# Side-chain swaps in an antibody against L-fucose mutarotase

The target was bacterial L-fucose mutarotase, which interconverts the α and β forms of fucose.

Target sequence: MLKMQLIHPTILGVLGGAGHHSKVLIADGNYPASSKIGPQAELLHLNLMPGLVTCNQVLQALISAVPLEAVNTMMYETTGPYALTEDPPVWDEYRQSMQDGGLEIGLEPIEKWAFYEAVATPDHVLTIQTADQQRFANILLTIGVRMD

Starting antibody Fv: VH: EVQLQESGPSLVKPSQTLSLTCSVTGDSVSTGFWSWIRKFPGNKLEYMGYILFDGHTGYHPSLKSRISITRDTSKNQYYLQLNSVTTEDTATYYCASQQKRVWGAGTTVTVSS VL: DIVLTQSPATLSVTPGDSVSLSCRASQSVESSLHWYQQKSHESPRLLIKYTVLRQSGIPSRFSGSGSGTDFTLSINSVETEDFGMYFCQQSDEPPLTFGGGTKLEIK

Here is the predicted structure of the unmutated complex.
């Protein structure tokens, strides 16, 4: 048993080969992961049953393991049948996890097309598909530089 | 607060290359999403292109053959090059943070002999 | 390219009037439609993002509505500082595009 929060052998293997600017997607249950994936990225399924694991649990494990320079969510719809009138509640869970992990960067929503474009590049190394049932729970991580 | 400032020549001759600099303060060009936009005489706006935090670019299809957007993260600047200009490239050029939706003051460039 | 058509091209009003500016897209942009104001000799200023979300610092007399292909910017009780150009912009897909603008001018 490894003595750290992240113990998943496949995730550790991919992150060991990742570097500055590498992108990791934590996909909620609604994300089209099979069609929105970079040419070099691995797709890993952690969706065991509805609600297990969550995007926030995966985020916490990754924060413990790699330096992050960006944490992005996907901007939600403000009109129509799926509209929200305020930020998804789950984003506050992410802000708390980032604060607890000592990150000095904030959670930044980005436009849907920019999100998809970022995960279509060779810098996208991993998608972790979760069974998180919360709406708009997708998280895009950009690996930074270890400064210690 | 993010601030953007364009700089470069106000007059360029036809067939030459237009080169503009955007200086950014209050944010880093190594993060986020940075763009060039121009406003023609007659108030038409054209989104010319962008550079992402990781250096990837996207260009308007009509400009793709002659536009280049680059950056220098050590100076916190990004740049526009537009090759082979004509009088139809006369416009006010803006740099902008697309993510923050904040624009520079703009710089007017006239292309004439 | 997604074409945004703004109407009317010019809108002449007296301060205190309430007005609506239209923006129509050639295909659905869902809610990814934004409104900018540009006064003479100034850079564009964001008013409304994502159809309905008023930018911080923008007076409550500005509001947005619509979805899909039809969008409206409403100004309730126009003030003298509101005269200028208004542009819509879509960010649903590249290339990002702007509408042709509506000039709001004093009658």
């Amino acid at each position: 048993m490894l003595k750290m929060q992240l113990i998943h052998p496949t995730i550790l293997g991919v992150l060991g080969g990742a570097g500055h600017h590498s992108k990791v997607l934590i996909a909620d249950g609604n994300y089209p992961a099979s069609s929105k994936i970079g040419p070099q990225a691995e797709l890993l399924h952690l969706n065991l049953m509805p609600g297990l694991v969550t995007c926030n649990q995966v985020l916490q494990a990754l924060i413990s393991a790699v330096p992050l320079e960006a944490v992005n969510t996907m901007m939600y719809e403000t009109t129509g049948p799926y509209a929200l009138t305020e930020d998804p509640p789950v984003w506050d869970e992410y802000r708390q996890s980032m604060q607890d992990g000592g990150l000095e960067i904030g959670l930044e929503p980005i436009e849907k097309w920019a999100f998809y474009e970022a995960v279509a590049t060779p810098d996208h190394v991993l998608t972790i598909q979760t069974a998180d049932q919360q709406r708009f729970a997708n998280i895009l991580l950009t690996i930074g530089v270890r400064m210690d | 607060e993010v601030q953007l400032q364009e700089s470069g020549p106000s007059l360029v001759k036809p067939s030459q290359t237009l080169s503009l600099t955007c200086s950014v303060t209050g944010d880093s060009v190594s993060t986020g999403f940075w763009s060039w936009i121009r406003k023609f005489p007659g108030n038409k706006l054209e989104y010319m292109g962008y550079i992402l935090f990781d250096g990837h670019t996207g260009y308007h299809p009509s400009l793709k053959s002659r536009i280049s957007i680059t950056r220098d993260t050590s100076k916190n600047q990004y740049y526009l090059q537009l090759n082979s200009v004509t009088t139809e490239d006369t416009a006010t050029y803006y740099c902008a943070s697309q993510q923050k939706r904040v624009w520079g003051a703009g710089t007017t460039v006239t292309v004439s002999s | 390219d997604i074409v945004l058509t703004q109407s009317p091209a010019t809108l002449s009003v007296t301060p205190g009037d309430s007005v609506s500016l239209s923006c129509r897209a050639s295909q659905s942009v869902e809610s990814s439609l934004h409104w900018y104001q540009q006064k003479s000799h100034e850079s564009p200023r964001l008013l409304i993002k994502y159809t309905v979300l008023r930018q911080s610092g923008i007076p409550s007399r500005f509001s947005g509505s619509g979805s899909g292909t039809d969008f409206t910017l409403s100004i309730n009780s126009v003030e003298t500082e509101d005269f200028g150009m208004y542009f819509c912009q879509q960010s649903d897909e590249p290339p990002l595009t702007f509408g042709g603008g509506t000039k709001l001018e004093i009658k």

The site included a helical stretch bearing Trp113, Glu117 and Ala118, strands carrying His21, Lys23 and Glu108, and loops containing Thr78, Thr79, Glu111 and Asp123.

Numbering is sequential along each chain, and residues without a heavy-chain or light-chain label belong to the target. Each variant was compared with the template, the best design up to that point. Every structure and binding outcome described here was predicted computationally rather than measured.

## Light-chain Tyr50→Ile

Swapping light-chain Tyr50 for isoleucine was predicted to impair binding. This CDR-L2 position still touched target Met75 and Thr78 and kept its backbone hydrogen bond to Thr78, so the contacts left the decline unexplained.

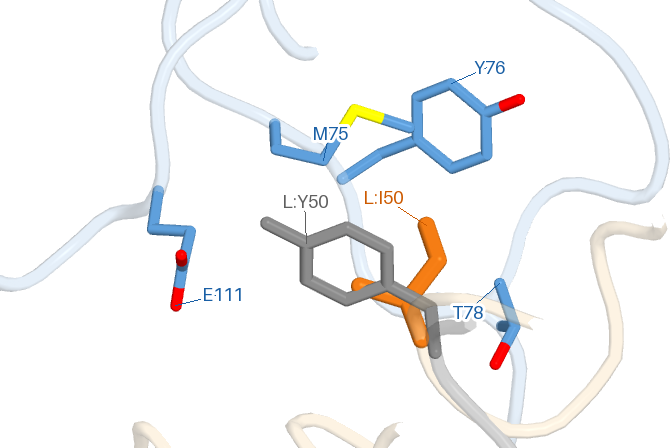
Light-chain Tyr50→Ile near Met75 and Thr78, with the old side chain gray, the new one orange and target residues blue. The close-ups each come from a single predicted structure, whose polar contacts are dashed; a bond that most other predictions lack is treated as absent in the text.

## Heavy-chain Gln99→Arg and light-chain Ser31→Asp

Predicted affinity fell sharply with heavy-chain Gln99→Arg and light-chain Ser31→Asp. The glutamine had grazed the target around Glu108, while the serine had hydrogen-bonded to the Thr78 backbone. The variant could not be placed reliably, so neither swap could be singled out. The starting design remained the template.

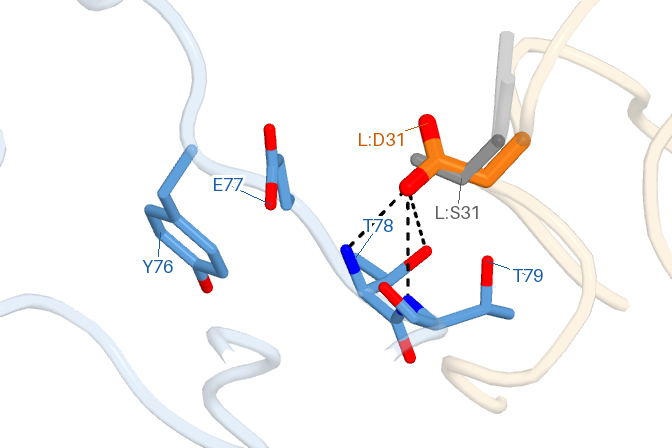
Light-chain Ser31→Asp beside target Glu77, Thr78 and Thr79.

## Heavy-chain Gly32→Lys and Leu52→Tyr

The variant carrying heavy-chain Gly32→Lys and Leu52→Tyr ranked better and became the template. Neither original residue had touched the target consistently. Now the CDR-H1 lysine formed a salt bridge with Glu108, and the CDR-H2 tyrosine rested against Ala118. Charge pairing, added surface contact or both may have helped.

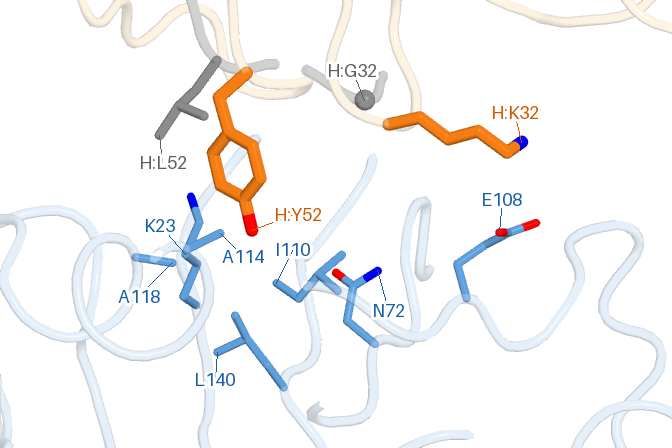
Heavy-chain Gly32→Lys and Leu52→Tyr with target Lys23, Glu108 and Ala118.

## Heavy-chain Thr31→Ser and light-chain Ser31→Ala

Together, heavy-chain Thr31→Ser and light-chain Ser31→Ala made binding less likely, by the model. The threonine had only brushed target Glu69, and its replacement made no lasting contact. In CDR-L1, alanine still touched Thr79 but lost the serine's hydrogen bonds to Thr78. Removing that hydroxyl was plausibly the greater cost, although it was not tested alone.

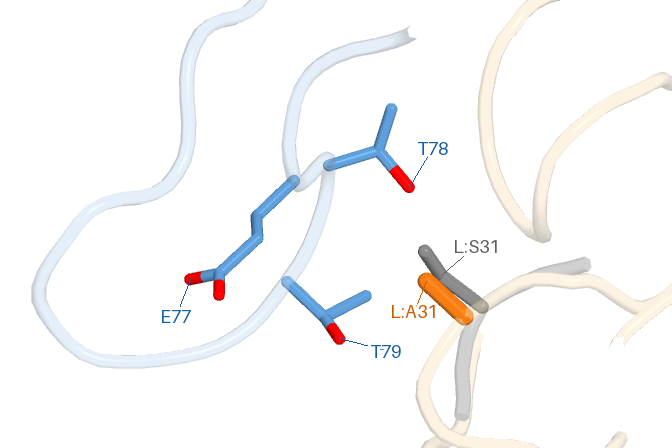
Light-chain Ser31→Ala next to target Glu77, Thr78 and Thr79.

## Heavy-chain Phe53→Asp and Lys100→Arg

Predicted affinity rose with heavy-chain Phe53→Asp and Lys100→Arg, and both were kept. The phenylalanine had lain against target Ala70 and Thr142. Aspartate instead formed a salt bridge with Lys23, taking over from heavy-chain Asp54, though it also came close to the like-charged Asp123. In CDR-H3, arginine made a salt bridge with Glu108, which lysine had scarcely reached. Either new charge pairing could have contributed.

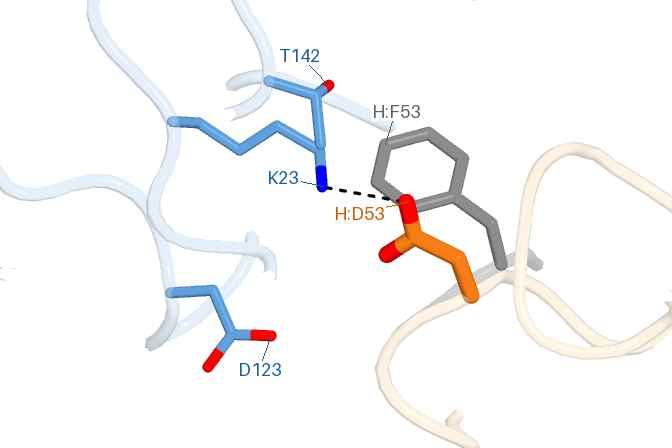
Heavy-chain Phe53→Asp near target Lys23, Asp123 and Thr142, with the old binder overlaid on the new pose.

## Heavy-chain Asp54→Glu

On its own, heavy-chain Asp54→Glu was predicted to improve binding, and it joined the template. Aspartate had hydrogen-bonded to target Thr121, whereas glutamate hydrogen-bonded to His21 and lay against His21 and Asp123. Nearby, heavy-chain Tyr52 and His56 settled against target Thr121, and heavy-chain Asp53 no longer crowded the charge of target Asp123.

Because the swap preserved charge, the extra methylene probably helped through reach, letting CDR-H2 fit better despite some lost hydrogen bonds.

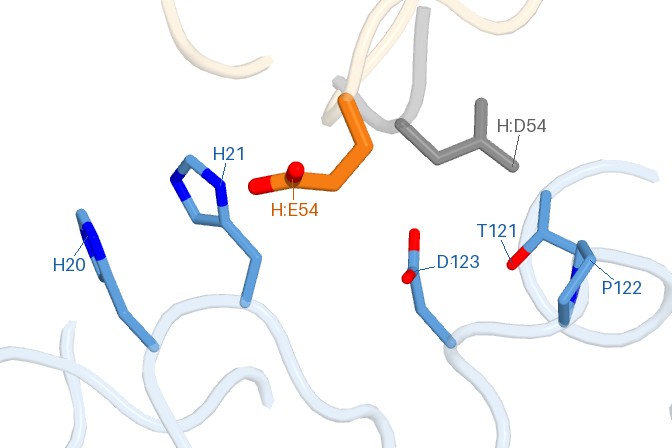
Heavy-chain Asp54→Glu among target His21, Thr121 and Asp123.

## Light-chain Thr51→Gln and Val52→Tyr

With light-chain Thr51→Gln and Val52→Tyr, the design ranked worse. Glutamine touched target Thr79 as threonine had, and tyrosine met Thr78 and Thr79 more fully than valine. Added contact therefore brought no overall benefit, and the reason for the decline was unclear.

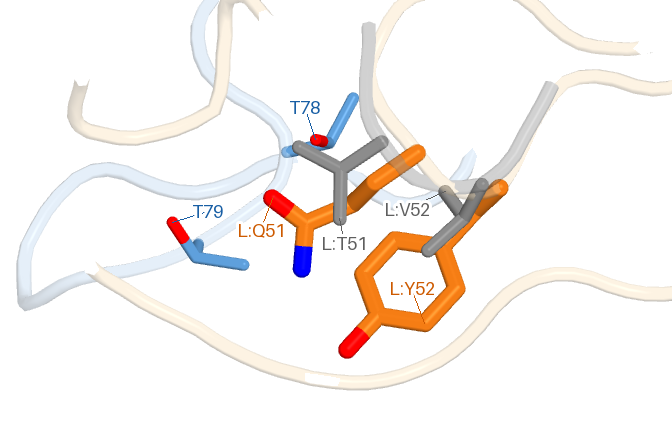
Light-chain Thr51→Gln and Val52→Tyr beside target Thr78 and Thr79.

## Heavy-chain Gln98→Gly and light-chain Leu53→Ile

Predicted affinity was about unchanged by heavy-chain Gln98→Gly and light-chain Leu53→Ile, so neither was adopted. Glycine gave up the glutamine's hydrogen bond to target Glu111 and most of its contact with Trp113, while isoleucine preserved the contact with Thr78. Glu111 gained a salt bridge from heavy-chain Arg100 and a hydrogen bond from light-chain His34, which may have compensated.

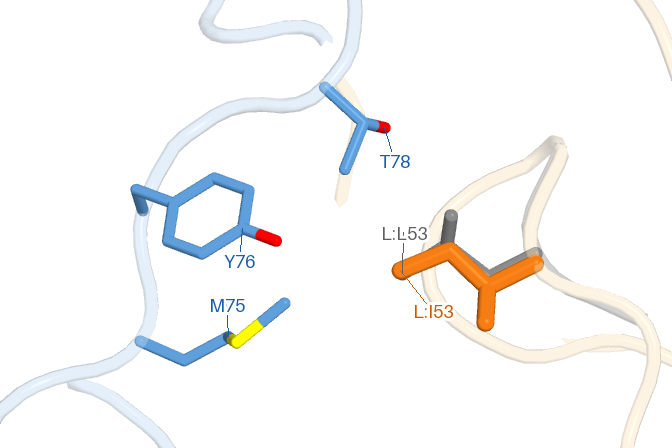
Light-chain Leu53→Ile with target Met75, Tyr76 and Thr78.

## Light-chain Pro94→Val

The light-chain Pro94→Val variant ranked about level with the template and was not carried forward. Both small nonpolar side chains leaned on target Trp113, suggesting that this CDR-L3 contact did not require the proline ring.

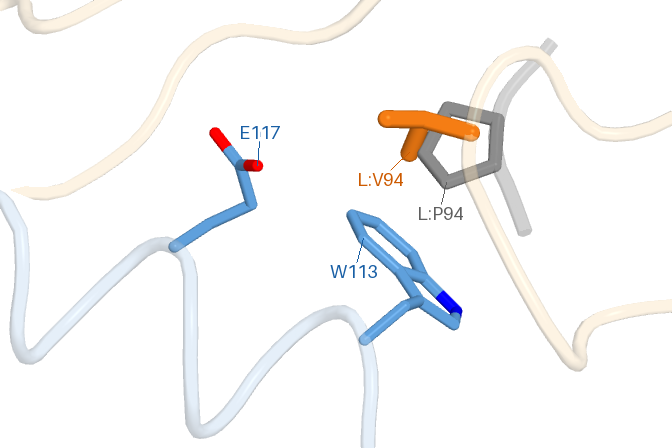
Light-chain Pro94→Val near target Trp113 and Glu117.

## Heavy-chain Asp53→Tyr

Heavy-chain Asp53→Tyr lowered predicted affinity. Aspartate had touched target His21 and formed a salt bridge with Lys23. Tyrosine lay against Lys23 and Ala118, while neighbouring heavy-chain Tyr52 lost its contacts with those same residues. The neutral ring apparently both removed a useful charge and competed with its neighbour for space.

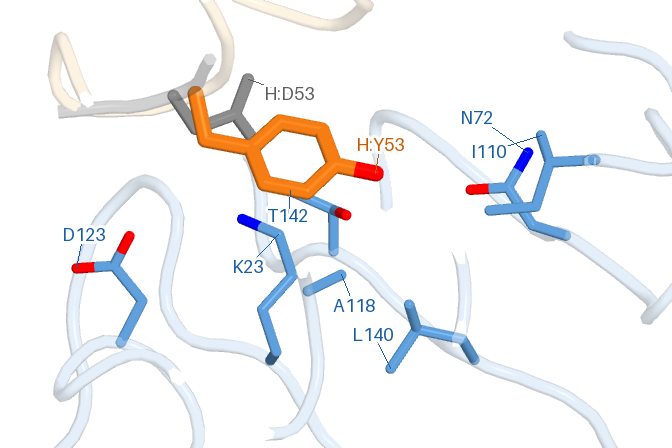
Heavy-chain Asp53→Tyr among target Lys23, Ala118 and Asp123.

## Light-chain Ser31→His and Val52→Ile

The combination of light-chain Ser31→His and Val52→Ile was predicted to impair binding. Histidine contacted target Glu77 and Thr79 but lacked the serine's hydrogen bond to the Thr78 backbone. Isoleucine made fuller contact with Thr78 than valine had. As with alanine, the missing hydrogen bond was a plausible cause, though the accompanying swap could also have mattered.

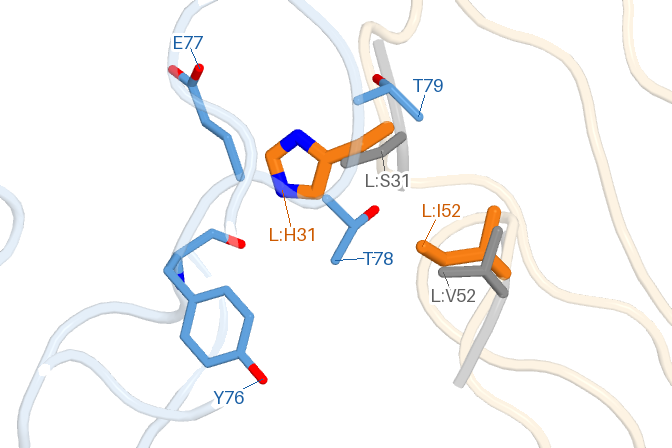
Light-chain Ser31→His and Val52→Ile alongside target Glu77, Thr78 and Thr79.

## Heavy-chain Tyr50→Val and light-chain Asp92→Asn

A variant with heavy-chain Tyr50→Val and light-chain Asp92→Asn was less likely to bind, by the model. Tyrosine had pressed against target Trp113 and hydrogen-bonded to Glu117. The short, nonpolar valine did neither, and heavy-chain Phe33 also lost its hold on target Trp113, Ala114 and Glu117. The light-chain position only skimmed the target before and after, so losing the tyrosine seemed the likelier cause.

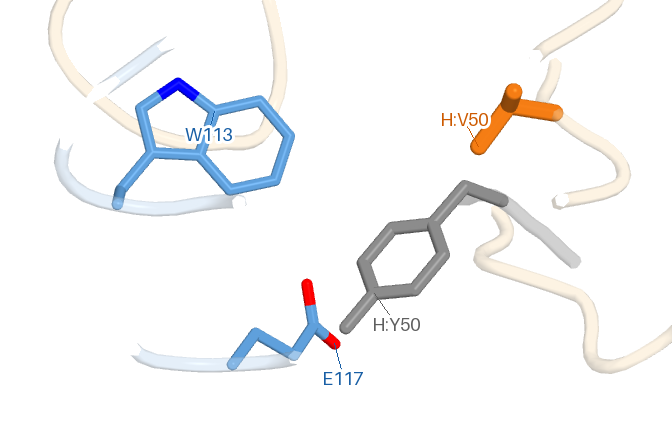
Heavy-chain Tyr50→Val with target Trp113 and Glu117.

## Heavy-chain Tyr52→Phe and Asp53→Phe

Predicted affinity fell with heavy-chain Tyr52→Phe and Asp53→Phe. Without its hydroxyl, the first ring kept target Ala118 but lost Lys23 and Thr121. The second touched Lys23 and Ala118 but could not form the aspartate's salt bridge. Heavy-chain Glu54 paired with Lys23 instead, apparently without making up the difference.

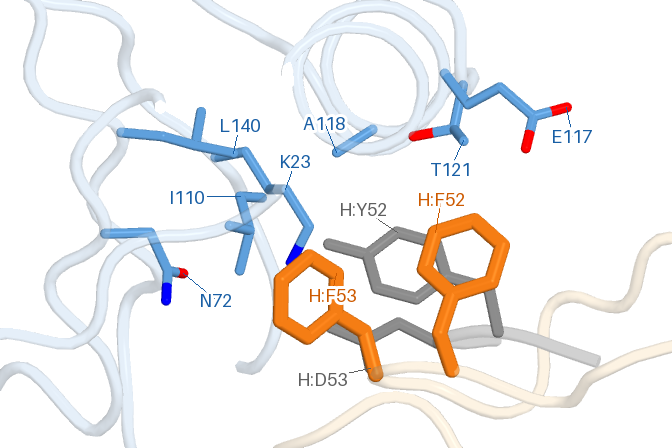
Heavy-chain Tyr52→Phe and Asp53→Phe near target Lys23, Ala118 and Thr121.

## Heavy-chain Gln99→Asn and light-chain Leu96→Gln

Heavy-chain Gln99→Asn and light-chain Leu96→Gln were together predicted to improve binding, and both entered the template. The shorter CDR-H3 amide kept the hydrogen bond to target Glu108 and the contact with Ile110, and added a hydrogen bond to the Pro109 backbone. In CDR-L3, glutamine lay against Trp113 as leucine had. Elsewhere, heavy-chain Asp53 gained a hydrogen bond to His21. The new bonds offered a plausible explanation, but neither swap was tested separately.

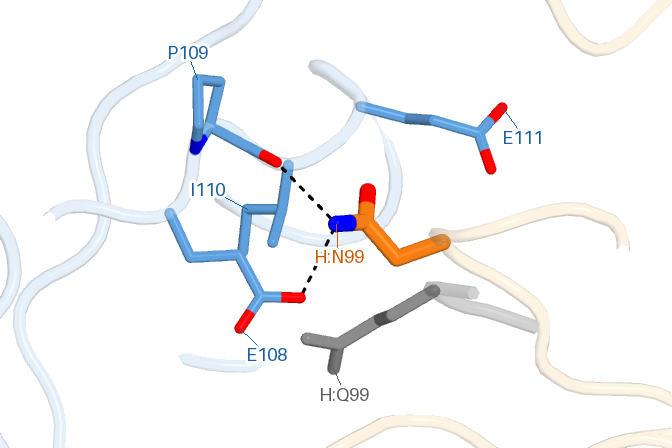
Heavy-chain Gln99→Asn beside target Glu108, Pro109 and Ile110.

## The final design

This last template was the best overall. It ranked far better than the start, and its interface was predicted with confidence. It carried heavy-chain Gly32→Lys, Leu52→Tyr, Phe53→Asp, Asp54→Glu, Gln99→Asn and Lys100→Arg, plus light-chain Leu96→Gln.

Final sequence: VH: EVQLQESGPSLVKPSQTLSLTCSVTGDSVSTKFWSWIRKFPGNKLEYMGYIYDEGHTGYHPSLKSRISITRDTSKNQYYLQLNSVTTEDTATYYCASQNRRVWGAGTTVTVSS VL: DIVLTQSPATLSVTPGDSVSLSCRASQSVESSLHWYQQKSHESPRLLIKYTVLRQSGIPSRFSGSGSGTDFTLSINSVETEDFGMYFCQQSDEPPQTFGGGTKLEIK

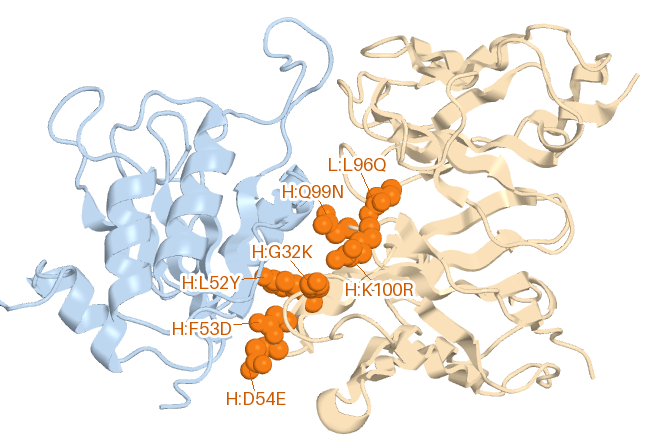
The final complex, with the target pale blue, the binder pale orange and side chains that differ from the start as orange spheres.

## What the target wanted from a binder

Around target Trp113 and Glu117, the predictions favored aromatic side chains at heavy-chain positions 33 and 50, with tyrosine at the latter also supplying a hydrogen bond. Facing His21 and Lys23, they favored the acidic heavy-chain Asp53 and Glu54, the choices best supported by single swaps. Beside these, heavy-chain Tyr52 covered target Ala118 and Thr121.

The favored designs met target Glu108 and Glu111 with positive charges and amides: heavy-chain Lys32, Arg101, Gln98 and Asn99. Heavy-chain Arg100 was retained, but its salt bridge was absent from the final interface. At the Thr78 loop, they kept the small hydroxyl-bearing light-chain Ser31 and the aromatic light-chain Tyr50.

The predictions argued against aromatic rings at heavy-chain position 53 and isoleucine at light-chain position 50. On the weaker evidence of paired swaps, they also disfavored shrinking heavy-chain Tyr50, replacing light-chain Ser31 and enlarging light-chain positions 51 and 52.